A nanobody against ribosomal protein bS20

A single glutamate stands out among the lysines, small polar residues and hydrophobic side chains of this helical site. The target is small ribosomal subunit protein bS20 from an unclassified Bacillota bacterium, and the binder is a nanobody, numbered sequentially along its chain rather than by an antibody scheme. Nothing here is measured in a laboratory: every structure and every outcome is a computed prediction.

The target sequence: MSQIKSQKKRNITNEKARQANASQKSTLRTACKKVAKAVEDKNLTEAKELLKAAVALIDHSVSTGLQHQNTANRQKAHLMKLVYSLEVSAKAAE

The starting nanobody: DVQLVESGGGLVQPGGSLRLSCAASESIFSDAIMAWYRQGPGEQRELVAVITSKGATIYADSVKGRFTISRDNAKNMVYLLMSNLRPEDTAVYYCNRPAGGPWGQGTQVTVSS

This is the structural model for those sequences.
Amino acid sequence: MSQIKSQKKRNITNEKARQANASQKSTLRTACKKVAKAVEDKNLTEAKELLKAAVALIDHSVSTGLQHQNTANRQKAHLMKLVYSLEVSAKAAE
Amino acid sequence: DVQLVESGGGLVQPGGSLRLSCAASESIFSDAIMAWYRQGPGEQRELVAVITSKGATIYADSVKGRFTISRDNAKNMVYLLMSNLRPEDTAVYYCNRPAGGPWGQGTQVTVSS
């Protein structure tokens, strides 16, 4: 019988943690989408600035346990490739 | 040797506004991405807003449309204008670089009726 009360408290705490994780992941996705949008818009200066912000956020997500290092590395590699591809294209057009 | 001084916190009623300030040393602020974080009672520190050296911004969904991050590069200052405050915004607010070093003391924001 005491298990029911303890289980309810743990369920509320787990749900709060789950909601916080979802919110933090949503913010991280927004950061990545902003990089991709700047690349799509061919705005190299903004893409580079947003890439720095996104990389910092991805690194933070590993330190807080939100994401595994392997996931973070793939995300960073993807964003870096997008911005590098734009940088190369912009340089060639000059 | 990192110096970050947060200020501007206080007690405010729901729906109210506050403007937080962060004074950073020149060595921190130079070409740096700056961010505001907050930590509520018994919670982990969470990102609130980010601003790049050129002024691009990213906001947590929970504060988007209510909070505005800004910076004054000449004064090495970062600001957080908080509007339409809610009880769930109650926290200690910190500024730092997202991958930065030691945290400052923070500034307490309490939203209570």

In the starting model, the binder's CDR2 loop stretches from the target's Glu49 to its Ala31 and Lys34. CDR1 and CDR3 lie against the helix bearing target Lys52 and Ala56, while framework residues reach target Lys16, Ser26, Leu57 and His60. Each mutant is made from the baseline, the best design so far, and compared with it. Replacements are always in the binder.

The first mutant is Ile58Leu, in CDR2, where isoleucine rests against target Ala31 and Lys34. Binding probably deteriorates. Leucine keeps those neighbors and adds target Thr30, but contacts with target Glu49, Ala56 and Leu57 are lost elsewhere. Moving the side chain's branch point outward may unsettle how the whole loop sits.

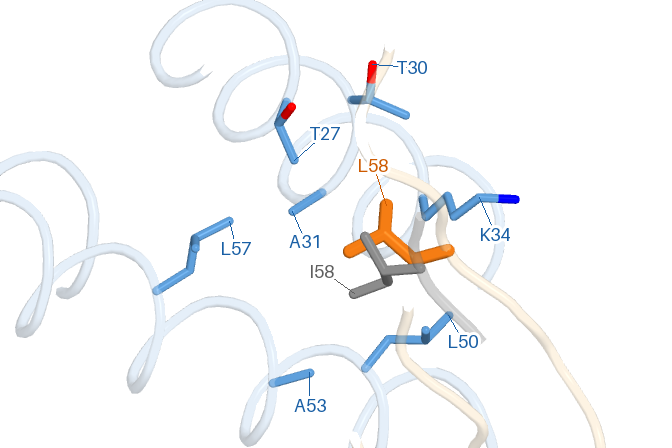
Ile58Leu near target Thr30, Ala31 and Lys34, with the old side chain gray, the new one orange and target residues blue. Throughout, dashed lines are the polar contacts of just the one model drawn; the text counts only contacts that most of the models share.

Ile58Asp puts a carboxylate into that same spot beside target Ala31 and Lys34. Predicted affinity turns out far lower. No reliable complex emerges, perhaps because a nearby lysine cannot repay the cost of burying a charge in mostly nonpolar surroundings.

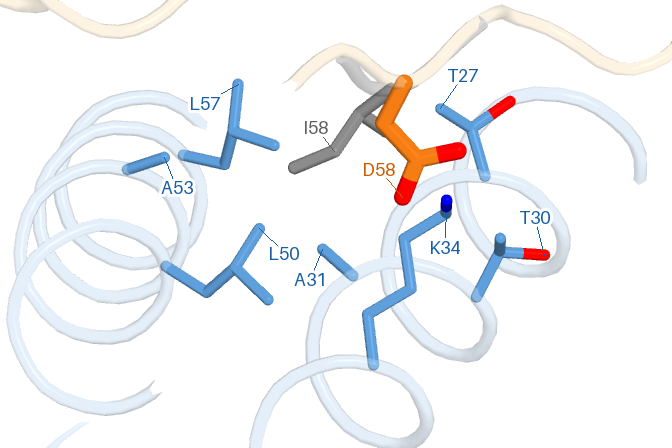
Ile58Asp laid onto the baseline pose, near target Ala31, Lys34 and Leu57.

Thr52Gln, Thr57Asp, Ile58Pro and Tyr59Ser come together in CDR2. Thr52 touches target Glu49, Thr57 makes a backbone hydrogen bond to Lys34, Ile58 lies alongside, and Tyr59 grazes Thr27. With these in place, the binder is expected to bind much worse. Its placement becomes uncertain; proline could distort the strand, but no replacement can be singled out.

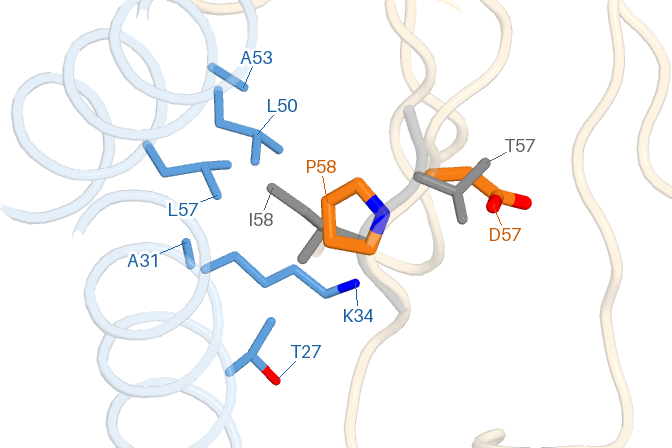
Ile58Pro and Thr57Asp on the baseline pose, near target Ala31 and Lys34.

Pro98Met changes a CDR3 residue that touches target Ala56. The computed call for binding is a gain. Methionine keeps that contact and reaches target Leu57 and His60, suggesting that its long, flexible, nonpolar chain covers surface proline cannot. Binder Ile58 also picks up Leu57, although Ile33 leaves target Ala53 and Ser53 gives up a hydrogen bond to Glu49. This mutant becomes the baseline.

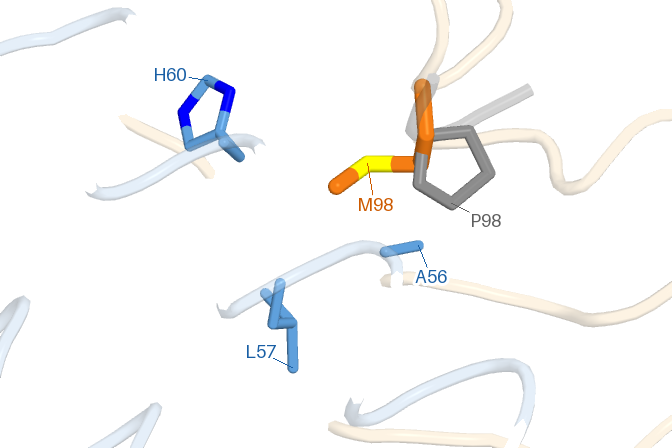
Pro98Met beside target Ala56, Leu57 and His60.

The next mutant combines Ile33Phe, Val50Ile, Ile58Trp and Tyr59Met. Ile33, in CDR1, meets target Lys52; Val50 and Ile58 share Leu57; Tyr59 skims Thr27. The complex is predicted to be far weaker than the baseline. It has no dependable arrangement, possibly because the added bulk holds the surfaces apart.

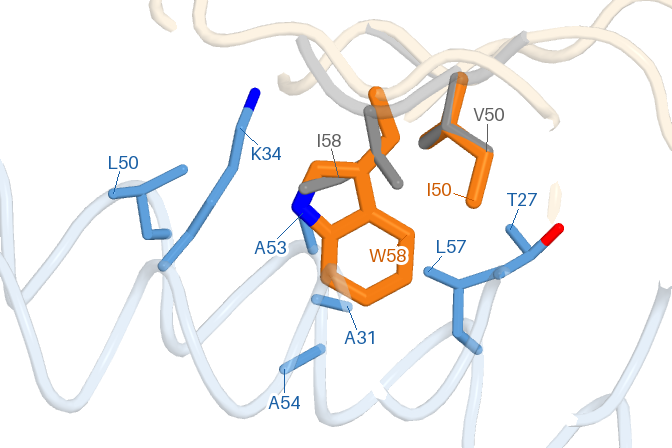
Ile58Trp and Val50Ile on the baseline pose, near target Ala31, Ala53 and Leu57.

Ile33Pro, Thr52Ser, Lys54Leu and Tyr59Trp alter the contacts with target Lys52 and Thr27, along with two residues at Glu49: Thr52, which now hydrogen-bonds to it and touches Ala53, and Lys54, which leans on it. Following these replacements, the binder is expected to hold on much less tightly. The model cannot place it with confidence, and the cause remains unresolved.

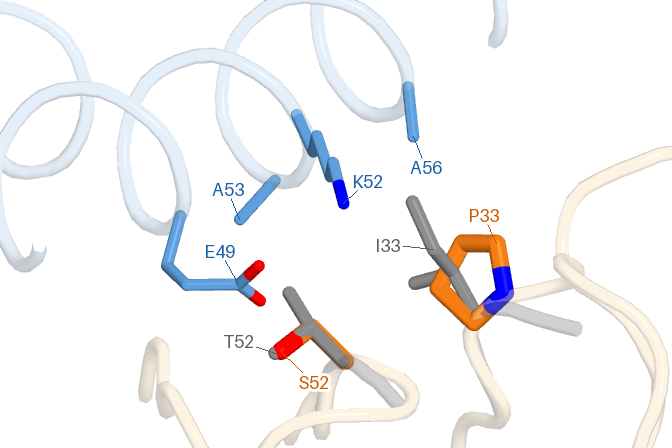
Thr52Ser and Ile33Pro on the baseline pose, near target Glu49, Lys52 and Ala53.

Gly55Asp changes a CDR2 residue with no lasting target contact. Binding probably deteriorates sharply. Aspartate makes no steady contact either, and binder Met98 loses target His60, which hardly explains so large a drop. The turn may need backbone angles that glycine adopts most easily.

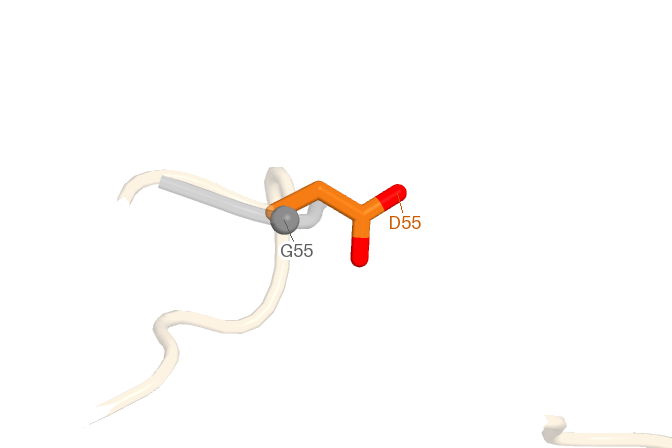
Gly55Asp, with the baseline binder laid onto the mutant's pose and no target residue close enough to draw.

Ile33Asp, Thr52His, Lys54Asn and Ala56Ile replace the residue against target Lys52 and three that meet Glu49. Computed affinity turns out far lower. No credible docking remains. Crowding around the glutamate and loss of nonpolar contact at position 33 are both possible causes.

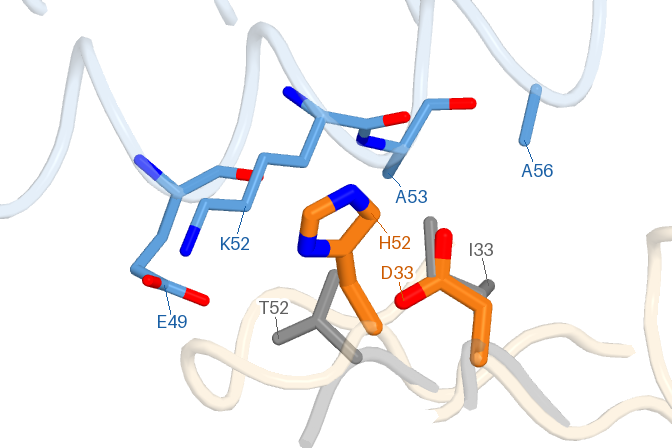
Thr52His and Ile33Asp on the baseline pose, near target Glu49 and Lys52.

Ile33Arg, Lys54Arg, Ala56Leu and Tyr59Phe again involve the contacts with target Lys52, Glu49 and Thr27. With this set in place, the model suggests worse binding. Arg33 touches target Lys52 and Ala53, Arg54 touches Thr45 and Glu49, Leu56 lies against Glu46 and Leu50, and Phe59 still grazes Thr27. The binder's own Glu46 gains target Gln24. However, Ile58 loses Leu57 and Met98 loses His60, so the new peripheral contacts seem to come at the expense of central ones.

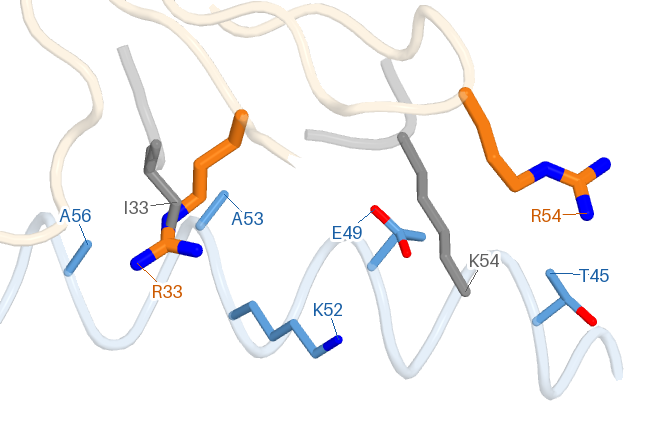
Ile33Arg and Lys54Arg near target Thr45, Glu49, Lys52 and Ala53.

Lys54Pro, Ala56Phe, Tyr59Asp and Met98Phe change two neighbors of target Glu49, the light touch on Thr27, and the methionine spanning target Ala56, Leu57 and His60. The predicted call is a large loss. The complex is too uncertain to read. A rigid ring may fit less well than methionine, but the other replacements could equally be responsible.

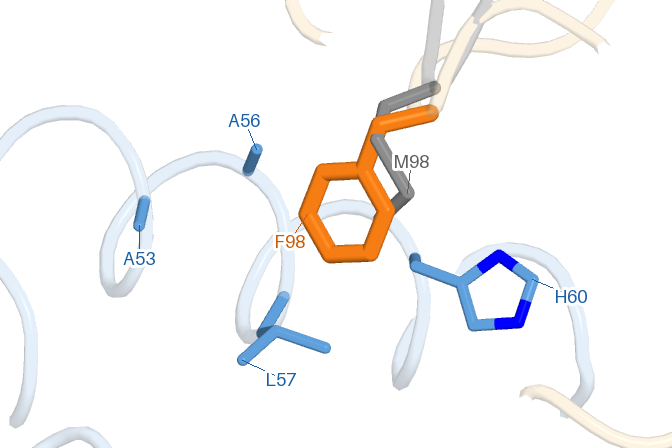
Met98Phe on the baseline pose, near target Ala56, Leu57 and His60.

Ile33Leu, Val50Thr, Ala56Val and Ile58Leu make modest changes to residues touching target Lys52, Leu57, Glu49 and Ala31. The modelled complex binds far less tightly than the baseline. No trustworthy placement appears. Leucine at 58 is already unfavorable alone in the starting design, and threonine brings a hydroxyl toward the nonpolar Leu57, so small mismatches may add up.

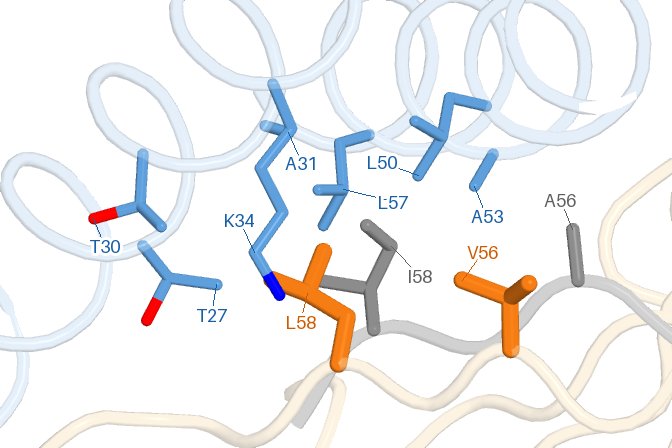
Ile58Leu and Ala56Val near target Ala31, Lys34, Leu50 and Leu57.

Ile33Arg now appears alone, replacing the isoleucine against target Lys52. The binder is predicted to bind much less tightly and finds no settled position. A positive charge beside lysine could be repulsive, yet the earlier combination containing Arg33 keeps a defined complex, so its cost apparently depends on the surrounding residues.

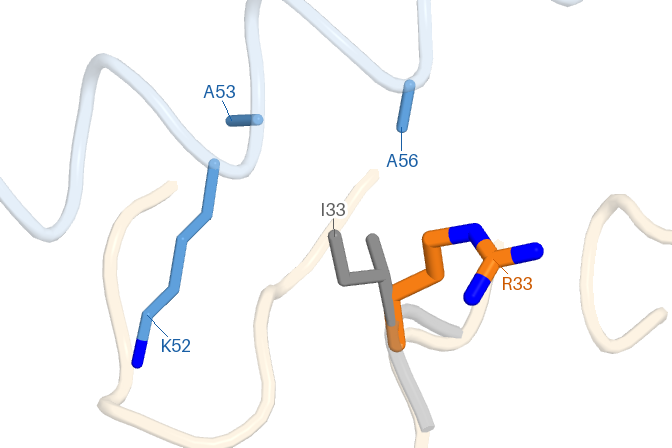
Ile33Arg on the baseline pose, near target Lys52, Ala53 and Ala56.

Lys54Arg, also alone, keeps a positive charge where lysine touches target Glu49. Binding probably weakens. Arginine contacts target Thr45 and Glu49, with a backbone hydrogen bond to the latter, but binder Tyr37 and Met98 both lose His60. A larger residue at this end may tilt the binder away at the other.

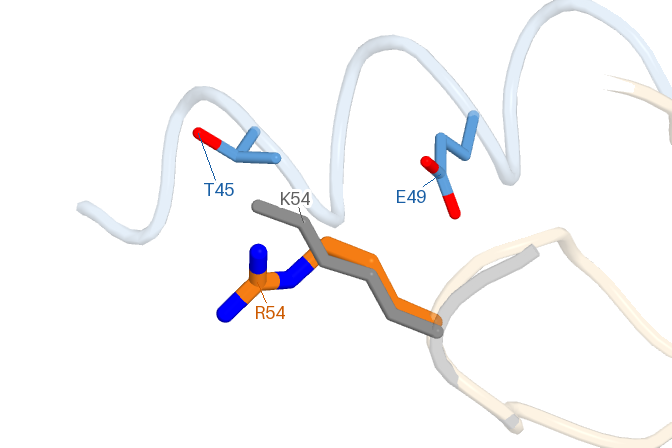
Lys54Arg near target Thr45 and Glu49, with the baseline binder laid onto the mutant's pose.

Val50Gly removes the CDR2 side chain resting on target Leu57. Predicted affinity turns out far lower. The binder has no convincing position, probably because glycine leaves a gap where valine fits against the leucine.

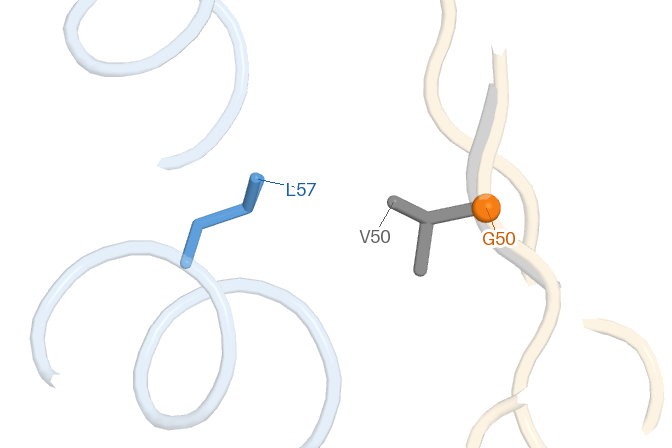
Val50Gly on the baseline pose, near target Leu57.

Ile33Val, Lys54Gly, Ile58Val and Gly101Ser trim the residues against target Lys52, Glu49, and Ala31 and Leu57, and change a CDR3 position with no steady contact. With these in place, the binder is expected to bind better. Val33 touches target Lys52 and Ala56, Gly54 makes a backbone hydrogen bond to Glu49, and Val58 retains Ala31 and Leu57. Ser101 stays clear of the target, while binder Ala56 gains Leu50. Smaller side chains may let the loops settle closer, though no single replacement can take the credit. All four pass into the new baseline.

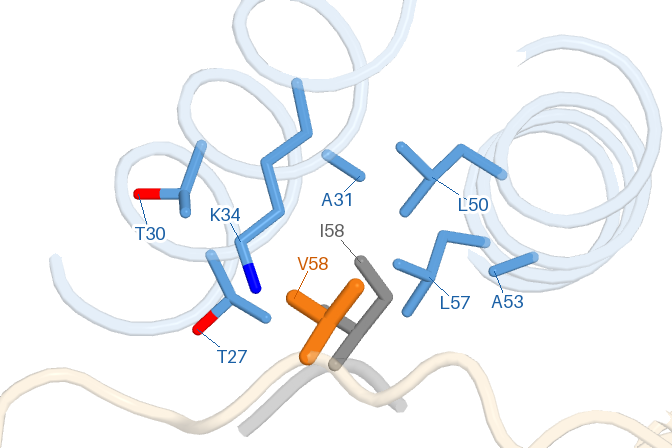
Ile58Val near target Ala31, Lys34 and Leu57.

Ala56Val, Thr57Lys, Met98Ala and Ser101Glu alter the contacts with target Glu49 and Leu50, Lys34, and the patch around His60, plus the unengaged position 101. The computed call is a large loss. No clear complex forms. Alanine presumably lacks methionine's reach, and Lys57 may repel target Lys34, but these effects cannot be separated.

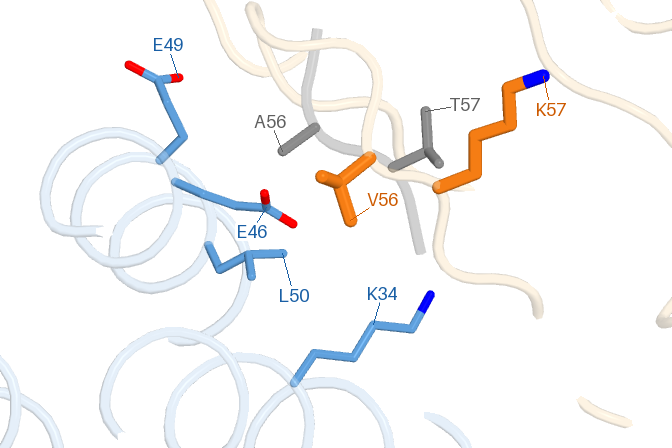
Ala56Val and Thr57Lys near target Lys34, Glu49 and Leu50.

Gly54Glu replaces the glycine whose backbone hydrogen-bonds to target Glu49. The modelled complex binds less tightly than the baseline. The new glutamate touches Glu49, but the hydrogen bond is gone. Like charges may repel, although arginine's earlier result suggests that size matters too.

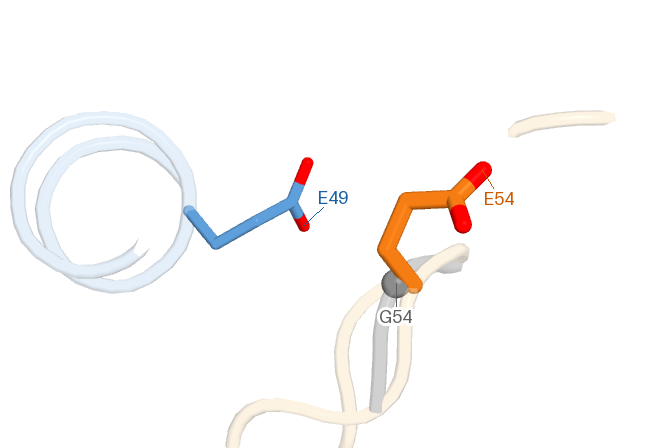
Gly54Glu beside target Glu49.

Phe29Ser, Gly54His, Ala56Thr and Thr57Lys change a CDR1 residue without steady contact and three CDR2 residues that hold target Glu49, Leu50 and Lys34. The binder is predicted to bind much less tightly. Ser29 remains unengaged, His54 touches target Glu49 and hydrogen-bonds to Lys52, and Thr56 keeps Glu49 and Leu50, but Lys57 only brushes Lys34. Both backbone hydrogen bonds disappear, Val33 loses Lys52 and Val58 loses Leu57, suggesting that the loops no longer seat properly.

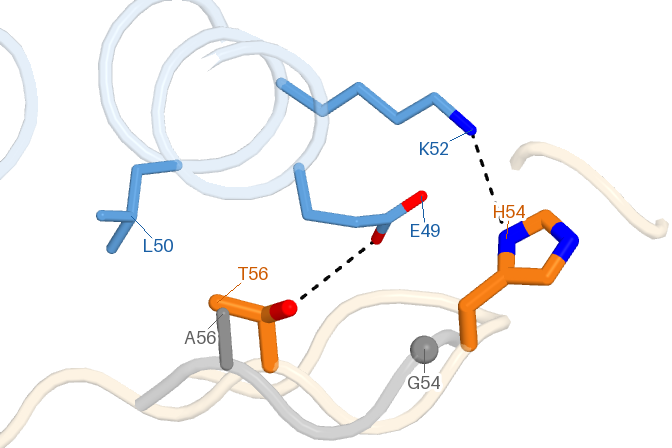
Ala56Thr and Gly54His near target Glu49, Leu50 and Lys52.

Val50Leu lengthens the side chain against target Leu57 by one carbon. Binding probably deteriorates sharply. Leucine meets target Ala53 instead, and the binder shifts. Val33 trades target Lys52 and Ala56 for Glu49, Thr52 leans on Glu49, Gln44 reaches Thr64, and Tyr37 loses His60. Since glycine also fares poorly, this space seems closely matched to valine.

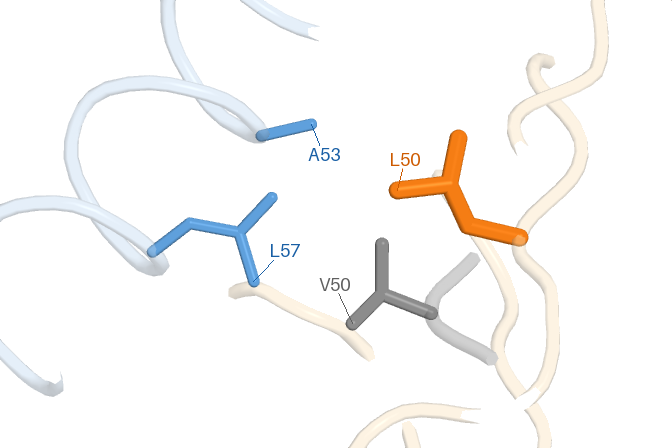
Val50Leu near target Ala53 and Leu57.

The best design carries Ile33Val, Lys54Gly, Ile58Val, Pro98Met and Gly101Ser. It is predicted to bind far better than the start, with a confidently modelled interface.

The final nanobody: DVQLVESGGGLVQPGGSLRLSCAASESIFSDAVMAWYRQGPGEQRELVAVITSGGATVYADSVKGRFTISRDNAKNMVYLLMSNLRPEDTAVYYCNRMAGSPWGQGTQVTVSS

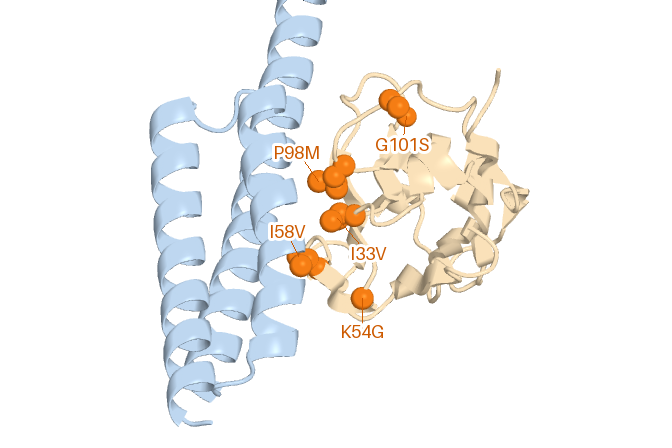
The whole final complex, with the target pale blue, the binder pale orange and side chains that differ from the start as orange spheres.

The predictions favor a close nonpolar fit around target Leu57, made by valine at binder position 50, a compact branched residue at 58, and a flexible methionine at 98 that also reaches target Ala56 and, with Tyr37, His60. A modest nonpolar side chain at 33 covers target Lys52. Around target Glu49, the models prefer small residues: Thr52 and the Gly54 backbone supply hydrogen bonds, Gly55 likely shapes the turn, and Ala56 fits against Leu50. The Thr57 backbone holds target Lys34, and Asp61 holds Ser26. The predictions disfavor charged replacements at 33, 55 and 58, larger or smaller residues at 50, and extra bulk along CDR2, where new contacts at the rim tend to cost those at Leu57 and His60.